The target is a Paenibacillus type II toxin-antitoxin system toxin of the RelE/ParE family.

Target sequence: MAEIIFYYTVKGNSEVDDFLQLLDDKAVCGDMKAEKHLEDIDYTFQRVEDGMPHSRPLRGGLYELRPGRLRILYFRWQGKLVLLTVFQKSTQ

Starting nanobody (VHH), numbered sequentially: EVQLVESGGGVVQPGRSLRLSCAASGFSITPYYMHWVRQAPGKGLEWIGNINRGGNANYNPSLKSLVTISRDDSTNTLYLQMNSLRAEDTAIYYCARSLRKVPKSPSYYYSWGKGTLVTVSS

Here is the predicted structure of the unmutated complex.
């Protein structure tokens, strides 16, 4: 079983938390792209918690979750996934 | 296994207060909005309120003056304080989680507790 937490800077900021808040604000206003991103993140978090993440190892102890077209970078710490940042995969 | 377990329900007299707890296991409540929802006999689900990761709570406007939601991430527990209870507050009270501040439907609450019964007898 894997627990998810956010990385916070010394000022108490989290890029992942900020992004989730932005998506939620947009989805409330009817933004369908934001709604889809939230659905993809929900599913991805459920897979992590079920112990079946679809993740990709990177170097330096980093990993990548792949919710749809988004990527969430994380590292493992004390049996937890510590989410660092999130970005949209560029279109090609 | 993801679980939410509500407790603290029971029979109370009108005008009294009651504090409900929701213990989470199998996941950290940290990344989620945590919600309280109730269902009165023969009625649909009624959203009571939620609390975000920073401790800011949002309430159903009709209940705002009567309830307080808090969370304790170190014990992985959610609380509902209810004051000035009325017979119409008789319901099963559930806790739930989501990534959404305002879930569009019950399906967005992908983990639910079994509920705790509160009966306010006149």
């Amino acid at each position: 079983m894997a627990e998810i937490i956010f990385y916070y800077t010394v000022k108490g900021n989290s890029e992942v938390d900020d992004f989730l808040q932005l998506l939620d604000d947009k989805a409330v206003c009817g933004d369908m792209k934001a709604e889809k991103h939230l659905e993809d993140i929900d599913y991805t978090f459920q897979r992590v918690e079920d112990g079946m993440p679809h993740s990709r190892p990177l170097r330096g102890g980093l990993y990548e979750l792949r919710p749809g077209r988004l990527r969430i970078l994380y590292f493992r710490w004390q049996g937890k996934l510590v989410l660092l940042t999130v970005f949209q995969k560029s279109t090609q | 296994e993801v679980q939410l377990v509500e407790s603290g329900g029971g029979v109370v007299q009108p005008g009294r207060s009651l504090r409900l707890s929701c213990a989470a296991s199998g996941f950290s409540i940290t990344p989620y909005y945590m919600h309280w929802v109730r269902q009165a006999p023969g009625k649909g689900l009624e959203w009571i309120g939620n609390i975000n990761r920073g401790g800011n709570a949002n309430y159903n406007p009709s209940l705002k003056s009567l309830v307080t939601i808090s969370r304790d991430d170190s014990t992985n527990t959610l609380y509902l304080q209810m004051n000035s209870l009325r017979a119409e507050d008789t319901a099963i009270y559930y806790c739930a989680r989501s990534l959404r501040k305002v879930p569009k439907s019950p399906s967005y609450y992908y983990s639910w507790g079994k509920g705790t019964l509160v009966t306010v007898s006149s």

All structures and changes in binding described here are computed predictions rather than measurements.

The first variant of the nanobody carries Y33→G/K101→R. In the starting design, which serves as the parent, Y33 of CDR1 hydrogen-bonds to target Q21, and K101 of CDR3 forms a backbone hydrogen bond with target D24. The variant ranks worse and is set aside. No reliable pose emerges; losing the tyrosine's bond is a plausible cost, but the two swaps cannot be separated.

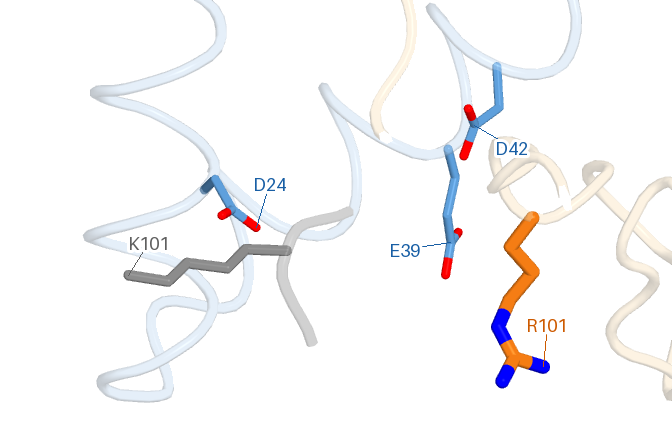
K101→R overlaid on the parent's pose, with the old side chain gray, the new one orange, and target D24, E39 and D42 blue. Only one of the repeated predictions is pictured each time, with dashes for its possible hydrogen bonds; only those that persist from model to model count as bonds in the text.

R97→V/K101→G removes two positive charges from CDR3, where R97 forms a salt bridge with target E49 and K101 has its backbone bond to target D24. Predicted affinity decreases sharply, and the binder cannot be placed with confidence. Valine cannot pair with a carboxylate, and glycine may also loosen the loop.

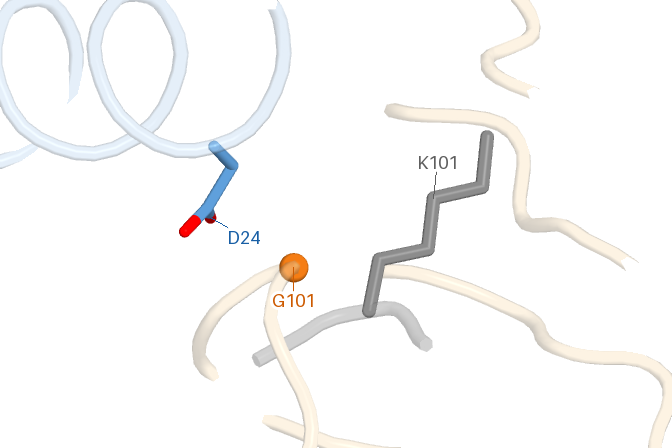
K101→G beside target D24.

In CDR1, Y32→S replaces a tyrosine that lies against target F45 and hydrogen-bonds to target E49. The result is a poorer predicted binder, with an uncertain pose. Serine keeps a hydroxyl, but probably lacks both the reach to use it and the surface to cover the target's phenyl ring.

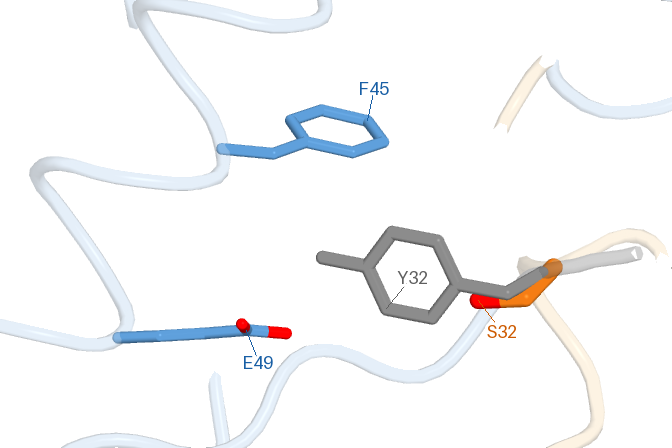
Y32→S with target F45 and E49.

S28→M/Y110→H alters a CDR1 serine that touches target E3 and a CDR3 tyrosine resting on target D42 and Q46. This pair ranks worse than the parent. Without a dependable pose, it is unclear whether the longer methionine, the histidine or both are responsible.

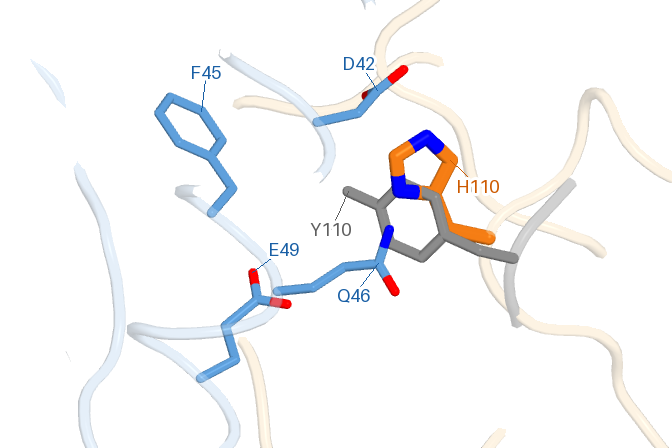
Y110→H superimposed on the parent's pose, near target D42, F45, Q46 and E49.

Two CDR1 aromatics change in F27→V/Y32→F. F27 packs against target E49, while Y32 bonds to that glutamate and covers target F45. Predicted affinity is essentially unchanged, and the parent stays. Both new residues only graze E49, and binder P31 loses target I4, but binder L99 gains target L20 and binder Y110 gains target F45. Set beside the serine result, this suggests that the ring at position 32 matters more than the hydroxyl.

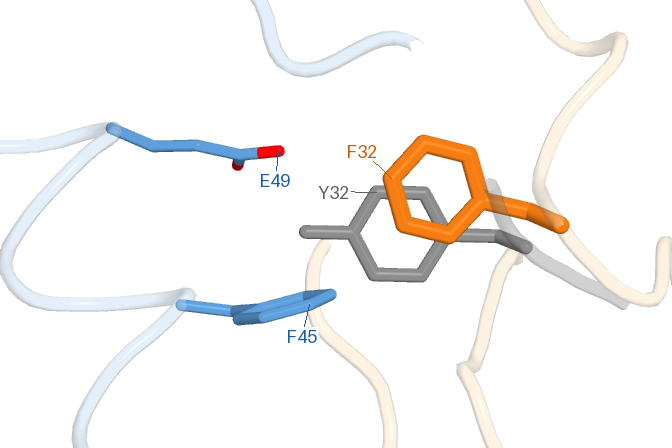
Y32→F alongside target F45 and E49.

K104→G/Y108→H changes a CDR3 lysine with no steady partner and a nearby tyrosine that hydrogen-bonds to target E35. The variant ranks about level with the parent and is not retained. G104 stays clear of the target, H108 scarcely reaches E35, and binder Y33 loses its bond to target Q21. Neither hydrogen bond therefore appears essential.

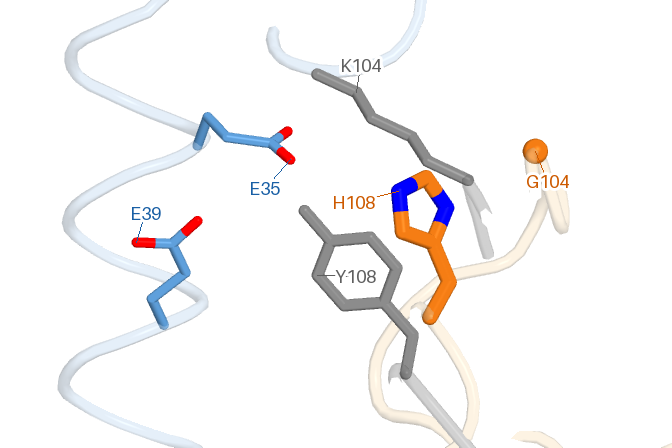
K104→G/Y108→H with target E35 and E39.

In L99→V/Y110→D, both swaps fall where CDR3 meets a target helix: L99 sits against its I41, D42 and F45, and Y110 against its D42 and Q46. The variant is a far poorer predicted binder, and its placement is unresolved. Valine shortens the hydrophobic contact, while aspartate would bring negative charge toward target D42; either could contribute.

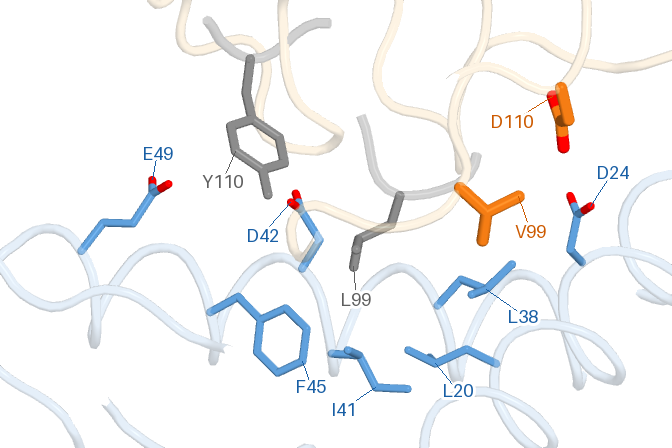
L99→V/Y110→D among target L20, D24, L38, I41, D42, F45 and E49.

Y32→R/L99→V combines the same leucine swap with replacement of the CDR1 tyrosine, changing two residues that both touch target F45. Predicted affinity decreases. No trustworthy pose is available, but any attraction between arginine and the acidic target seems insufficient to make up for the altered packing.

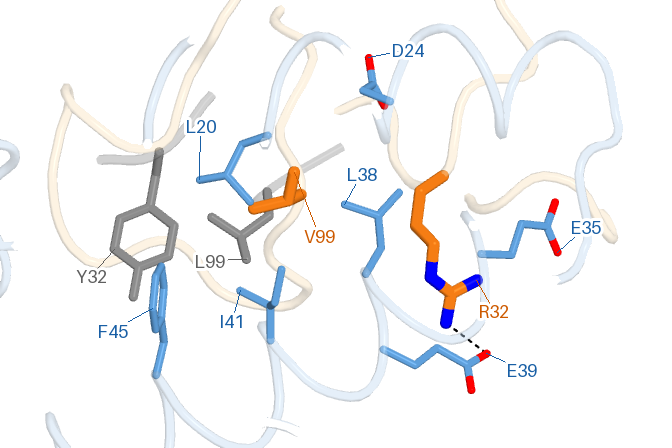
Y32→R/L99→V with target L20, D24, E35, L38, E39, I41 and F45.

F27→W/Y110→S enlarges the CDR1 ring beside target E49 and removes the CDR3 ring lying on target D42 and Q46. The modelled interface improves, and this variant becomes the parent. W27 keeps the contact with E49, whereas S110 only brushes the tyrosine's former partners. Binder R53 gains target L20, and binder Y33 loses its bond to target Q21. A broader ring at 27 or less bulk at 110 may let the binder settle more favorably, though neither swap is tested alone.

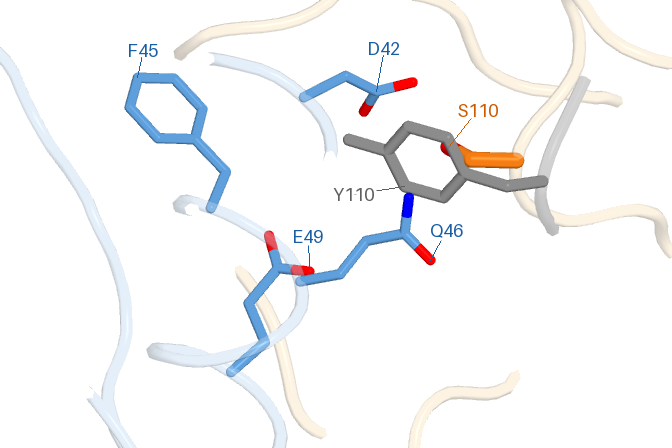
Y110→S facing target D42, F45, Q46 and E49.

Next comes P31→W/R53→H. In the new parent, P31 of CDR1 contacts target I4, F6 and F45, while R53 of CDR2 lies along target F6, D17 and L20 and forms a salt bridge with D17. The variant ranks worse. It adopts a different pose, with W31 on target I5 and H53 packing against and hydrogen-bonding to target Y8. Tryptophan may be too large for the original site, and histidine is a short, mostly neutral substitute for arginine.

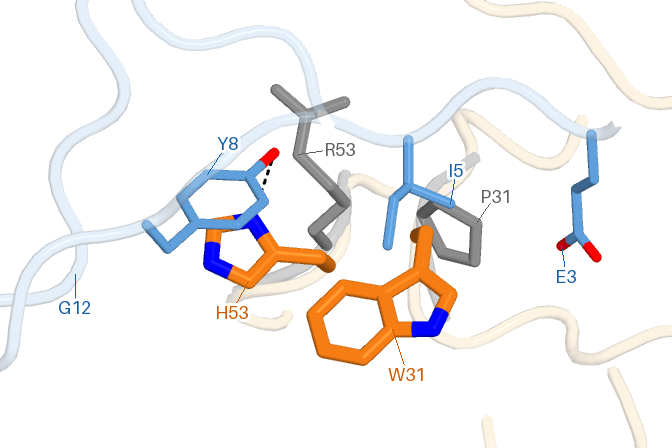
P31→W/R53→H with the parent laid onto the new pose, showing target E3, I5, Y8 and G12.

P31→T changes only the proline that meets target I4, F6 and F45. Predicted affinity increases, and the swap is carried forward. T31 keeps all these contacts and adds a hydrogen bond to the backbone of target I4, while V2 of the binder's framework comes against target E49. Threonine probably suits this target strand because it is compact and, unlike proline, can donate a hydrogen bond.

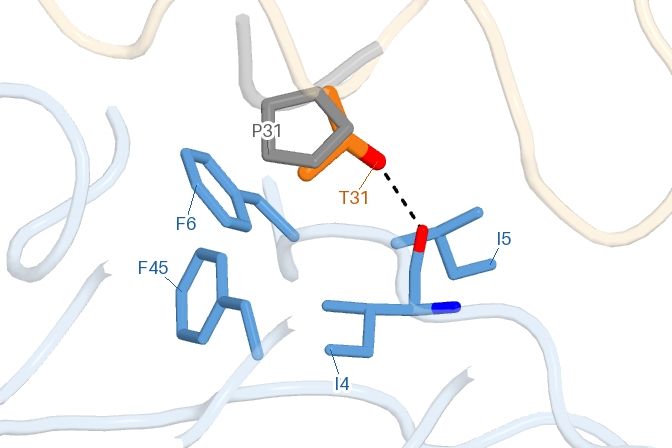
P31→T beside target I4, I5, F6 and F45.

Y32→K/Y108→L replaces the CDR1 tyrosine engaging target F45 and E49, together with a CDR3 tyrosine that now lacks a steady contact. This variant ranks far worse and has no well-defined pose. Although lysine could in principle pair with E49, loss of the ring at 32 is the likelier cause, in keeping with the serine variant.

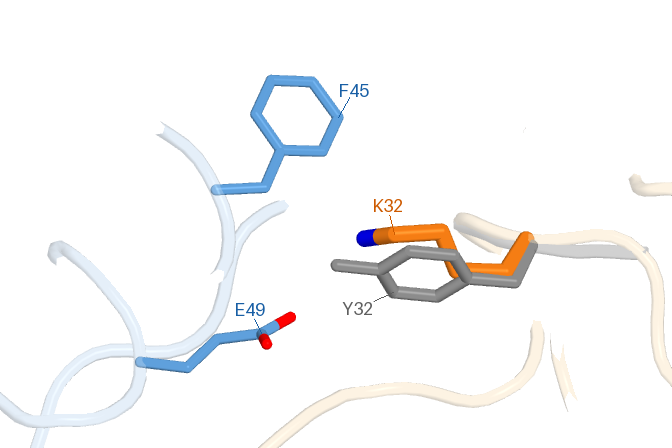
Y32→K placed on the parent's pose, with target F45 and E49.

The conservative swap K104→R affects a CDR3 lysine that only skims target A27 and V28. It yields a poorer predicted binder. R104 gains a salt bridge with target E35, so the contacts do not explain the decline; an added charge pair is no guarantee of a better prediction.

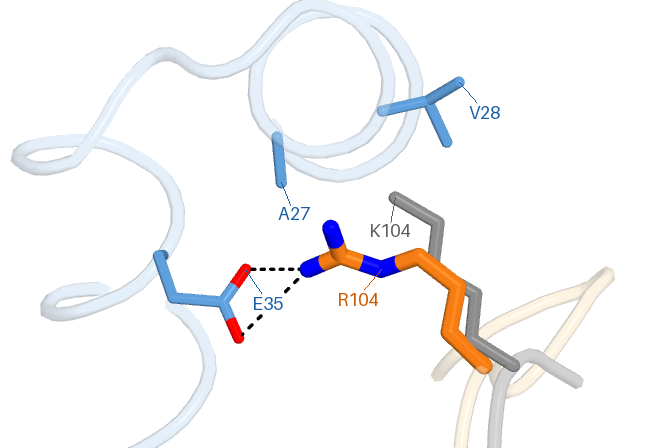
K104→R near target A27, V28 and E35.

Y32→W/K104→P puts proline in place of that lightly engaged lysine and enlarges the CDR1 aromatic that contacts target F45 and E49. The variant ranks better and takes over as parent. W32 packs against target D42 and F45, and P104 has no steady partner. Elsewhere, binder R100 gains a salt bridge with target D24 and leaves target L38, while binder S110 hydrogen-bonds to target D42. Binder T31 gains target I5 but gives up target F45 and its bond to the I4 backbone. The indole may cover the helix more fully, and proline may stiffen CDR3, but the credit cannot be divided.

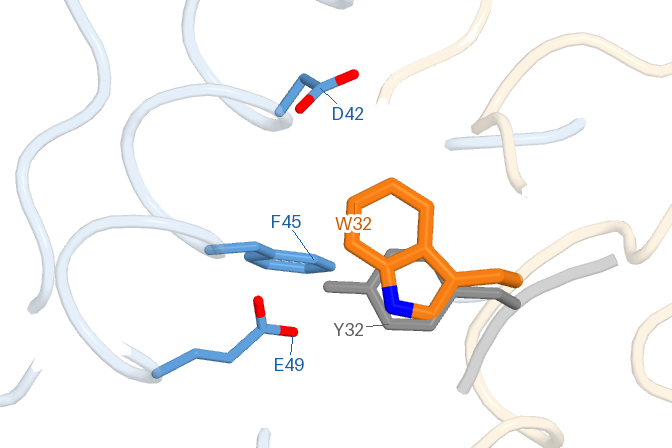
Y32→W with target D42, F45 and E49.

R97→Y exchanges the CDR3 arginine paired with target E49 for a neutral aromatic. Predicted affinity decreases steeply, and no convincing pose remains. Together with the earlier variant containing valine here, this single swap suggests that the salt bridge anchors the interface.

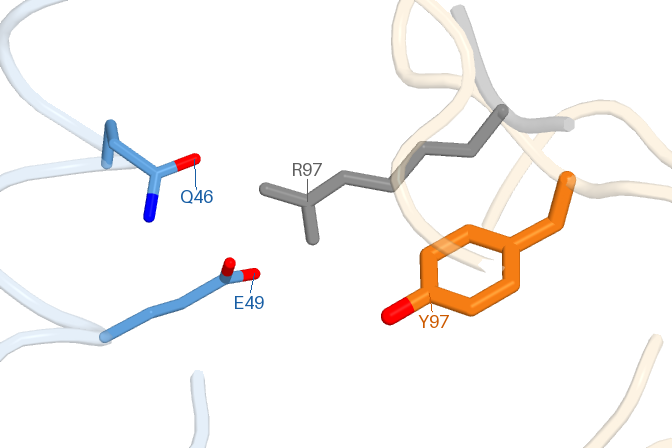
R97→Y next to target Q46 and E49.

L99→F/Y108→F places two phenylalanines in CDR3, where L99 contacts target I41, D42 and F45 and Y108 hardly meets target E35. The modelled interface deteriorates greatly. F99 retains the leucine's partners and adds target L20 and L38, while F108 makes no steady contact. However, binder R100 loses its bridge to target D24, and binder S110 its bonds to target D42 and Q46. The larger ring at 99 may displace the loop, gaining packing at the expense of polar contacts.

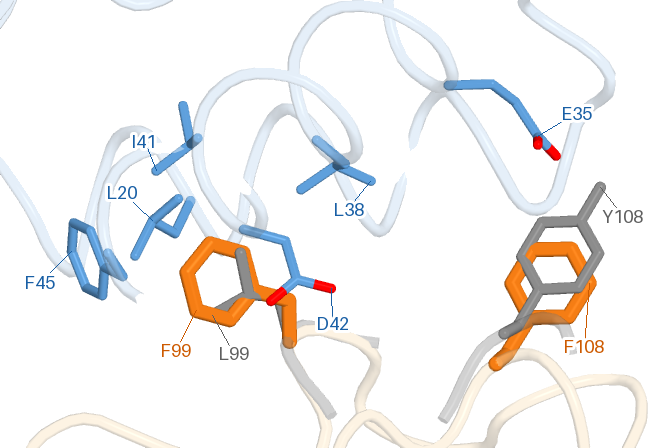
L99→F/Y108→F among target L20, E35, L38, I41, D42 and F45.

W27→L/R53→E shrinks the CDR1 residue on target E49 and reverses the charge of the CDR2 arginine, which bridges to target D17 and lies against target F6 and L20. The variant ranks much worse, with no reliable placement. Repulsion between the new glutamate and D17 is a likely cause, although loss of the indole may add to it.

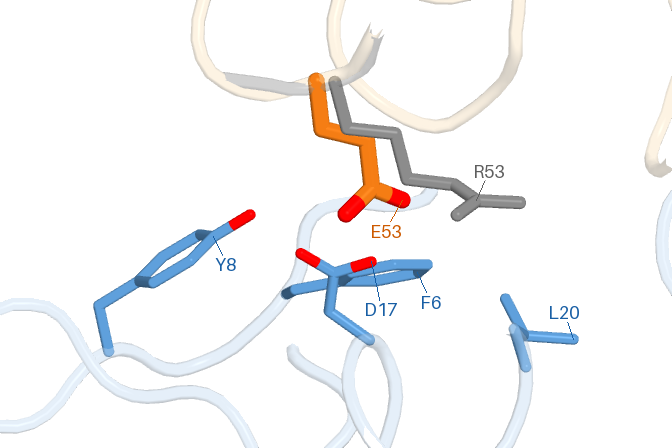
R53→E overlaid on the parent's pose, with target F6, Y8, D17 and L20.

L99→V now appears alone, shortening the CDR3 side chain that sits on target I41, D42 and F45. It gives a much poorer predicted binder. Of those partners, V99 reaches only D42. Binder W32 loses target D42, binder R100 trades its bridge to target D24 for contact with target L38, and binder T31 leaves target I5 while regaining its bond to the target I4 backbone. Valine appears too short to fill this hydrophobic site, which may also have burdened the earlier pairs containing it.

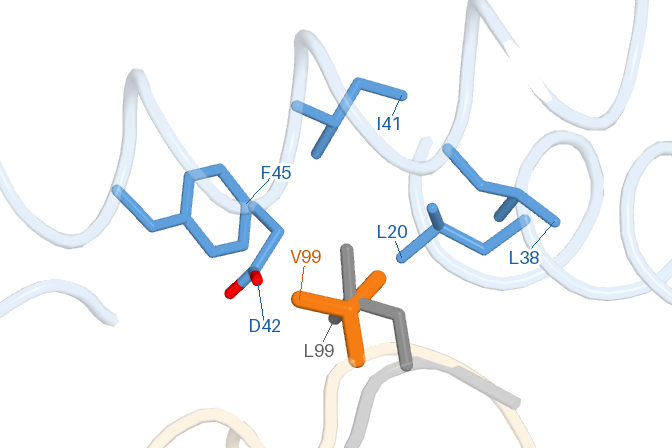
L99→V with target L20, L38, I41, D42 and F45.

S28→D/R100→H changes the CDR1 serine touching target E3 and the CDR3 arginine paired with target D24. Predicted affinity decreases by a wide margin. D28 contacts target E3 and I5, bringing like charges together at E3, while H100 hydrogen-bonds to target E35 and packs against it and target L38. Binder Y33 gains a bond to target D24, but binder W27, T31 and S110 lose their respective interactions with target E49, I4 and Q46. Charge repulsion and the missing salt bridge could each account for the decline.

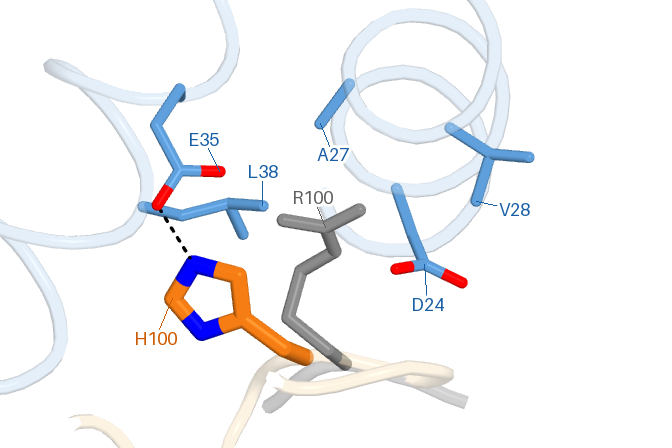
R100→H near target D24, A27, V28, E35 and L38.

The best design overall carries F27→W/P31→T/Y32→W/K104→P/Y110→S. It ranks far better than the start, and its interface is predicted with confidence.

Final sequence: EVQLVESGGGVVQPGRSLRLSCAASGWSITTWYMHWVRQAPGKGLEWIGNINRGGNANYNPSLKSLVTISRDDSTNTLYLQMNSLRAEDTAIYYCARSLRKVPPSPSYYSSWGKGTLVTVSS

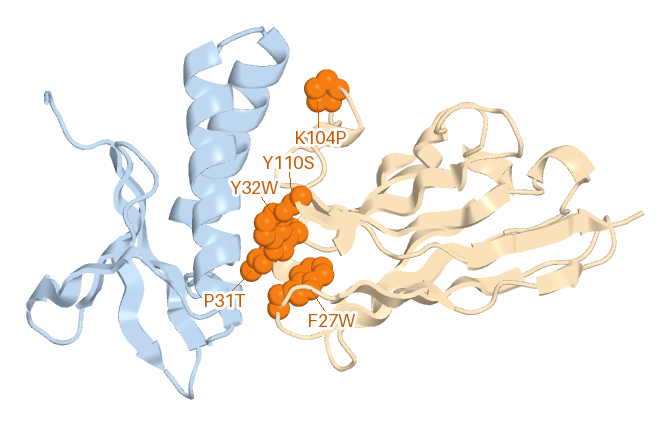
The final complex, with the target pale blue, the binder pale orange and side chains that differ from the start as orange spheres.

The predictions favor a binder that covers the target's hydrophobic helix surface and meets the surrounding acidic residues with arginines. At the center, binder position 99 prefers leucine against target I41 and F45, with valine apparently too short and phenylalanine possibly too bulky. Binder position 32 calls for an aromatic ring, tryptophan in the best design. Around them, binder R53, R97 and R100 pair with target D17, E49 and D24, respectively, although only R97 is tested alone.

Along the target strand, the favored binder residues are small and polar: threonine at 31 and, less certainly, serine at 28. Binder W27 against target E49 and binder S110 bonding to target D42 and Q46 are supported as a pair, as is P104 with W32. The predictions argue against removing the arginines, placing acidic side chains beside target carboxylates, losing the ring at 32 or putting arginine at 104. New contacts do not by themselves raise predicted affinity, particularly when the central packing or the salt bridges are given up to make them.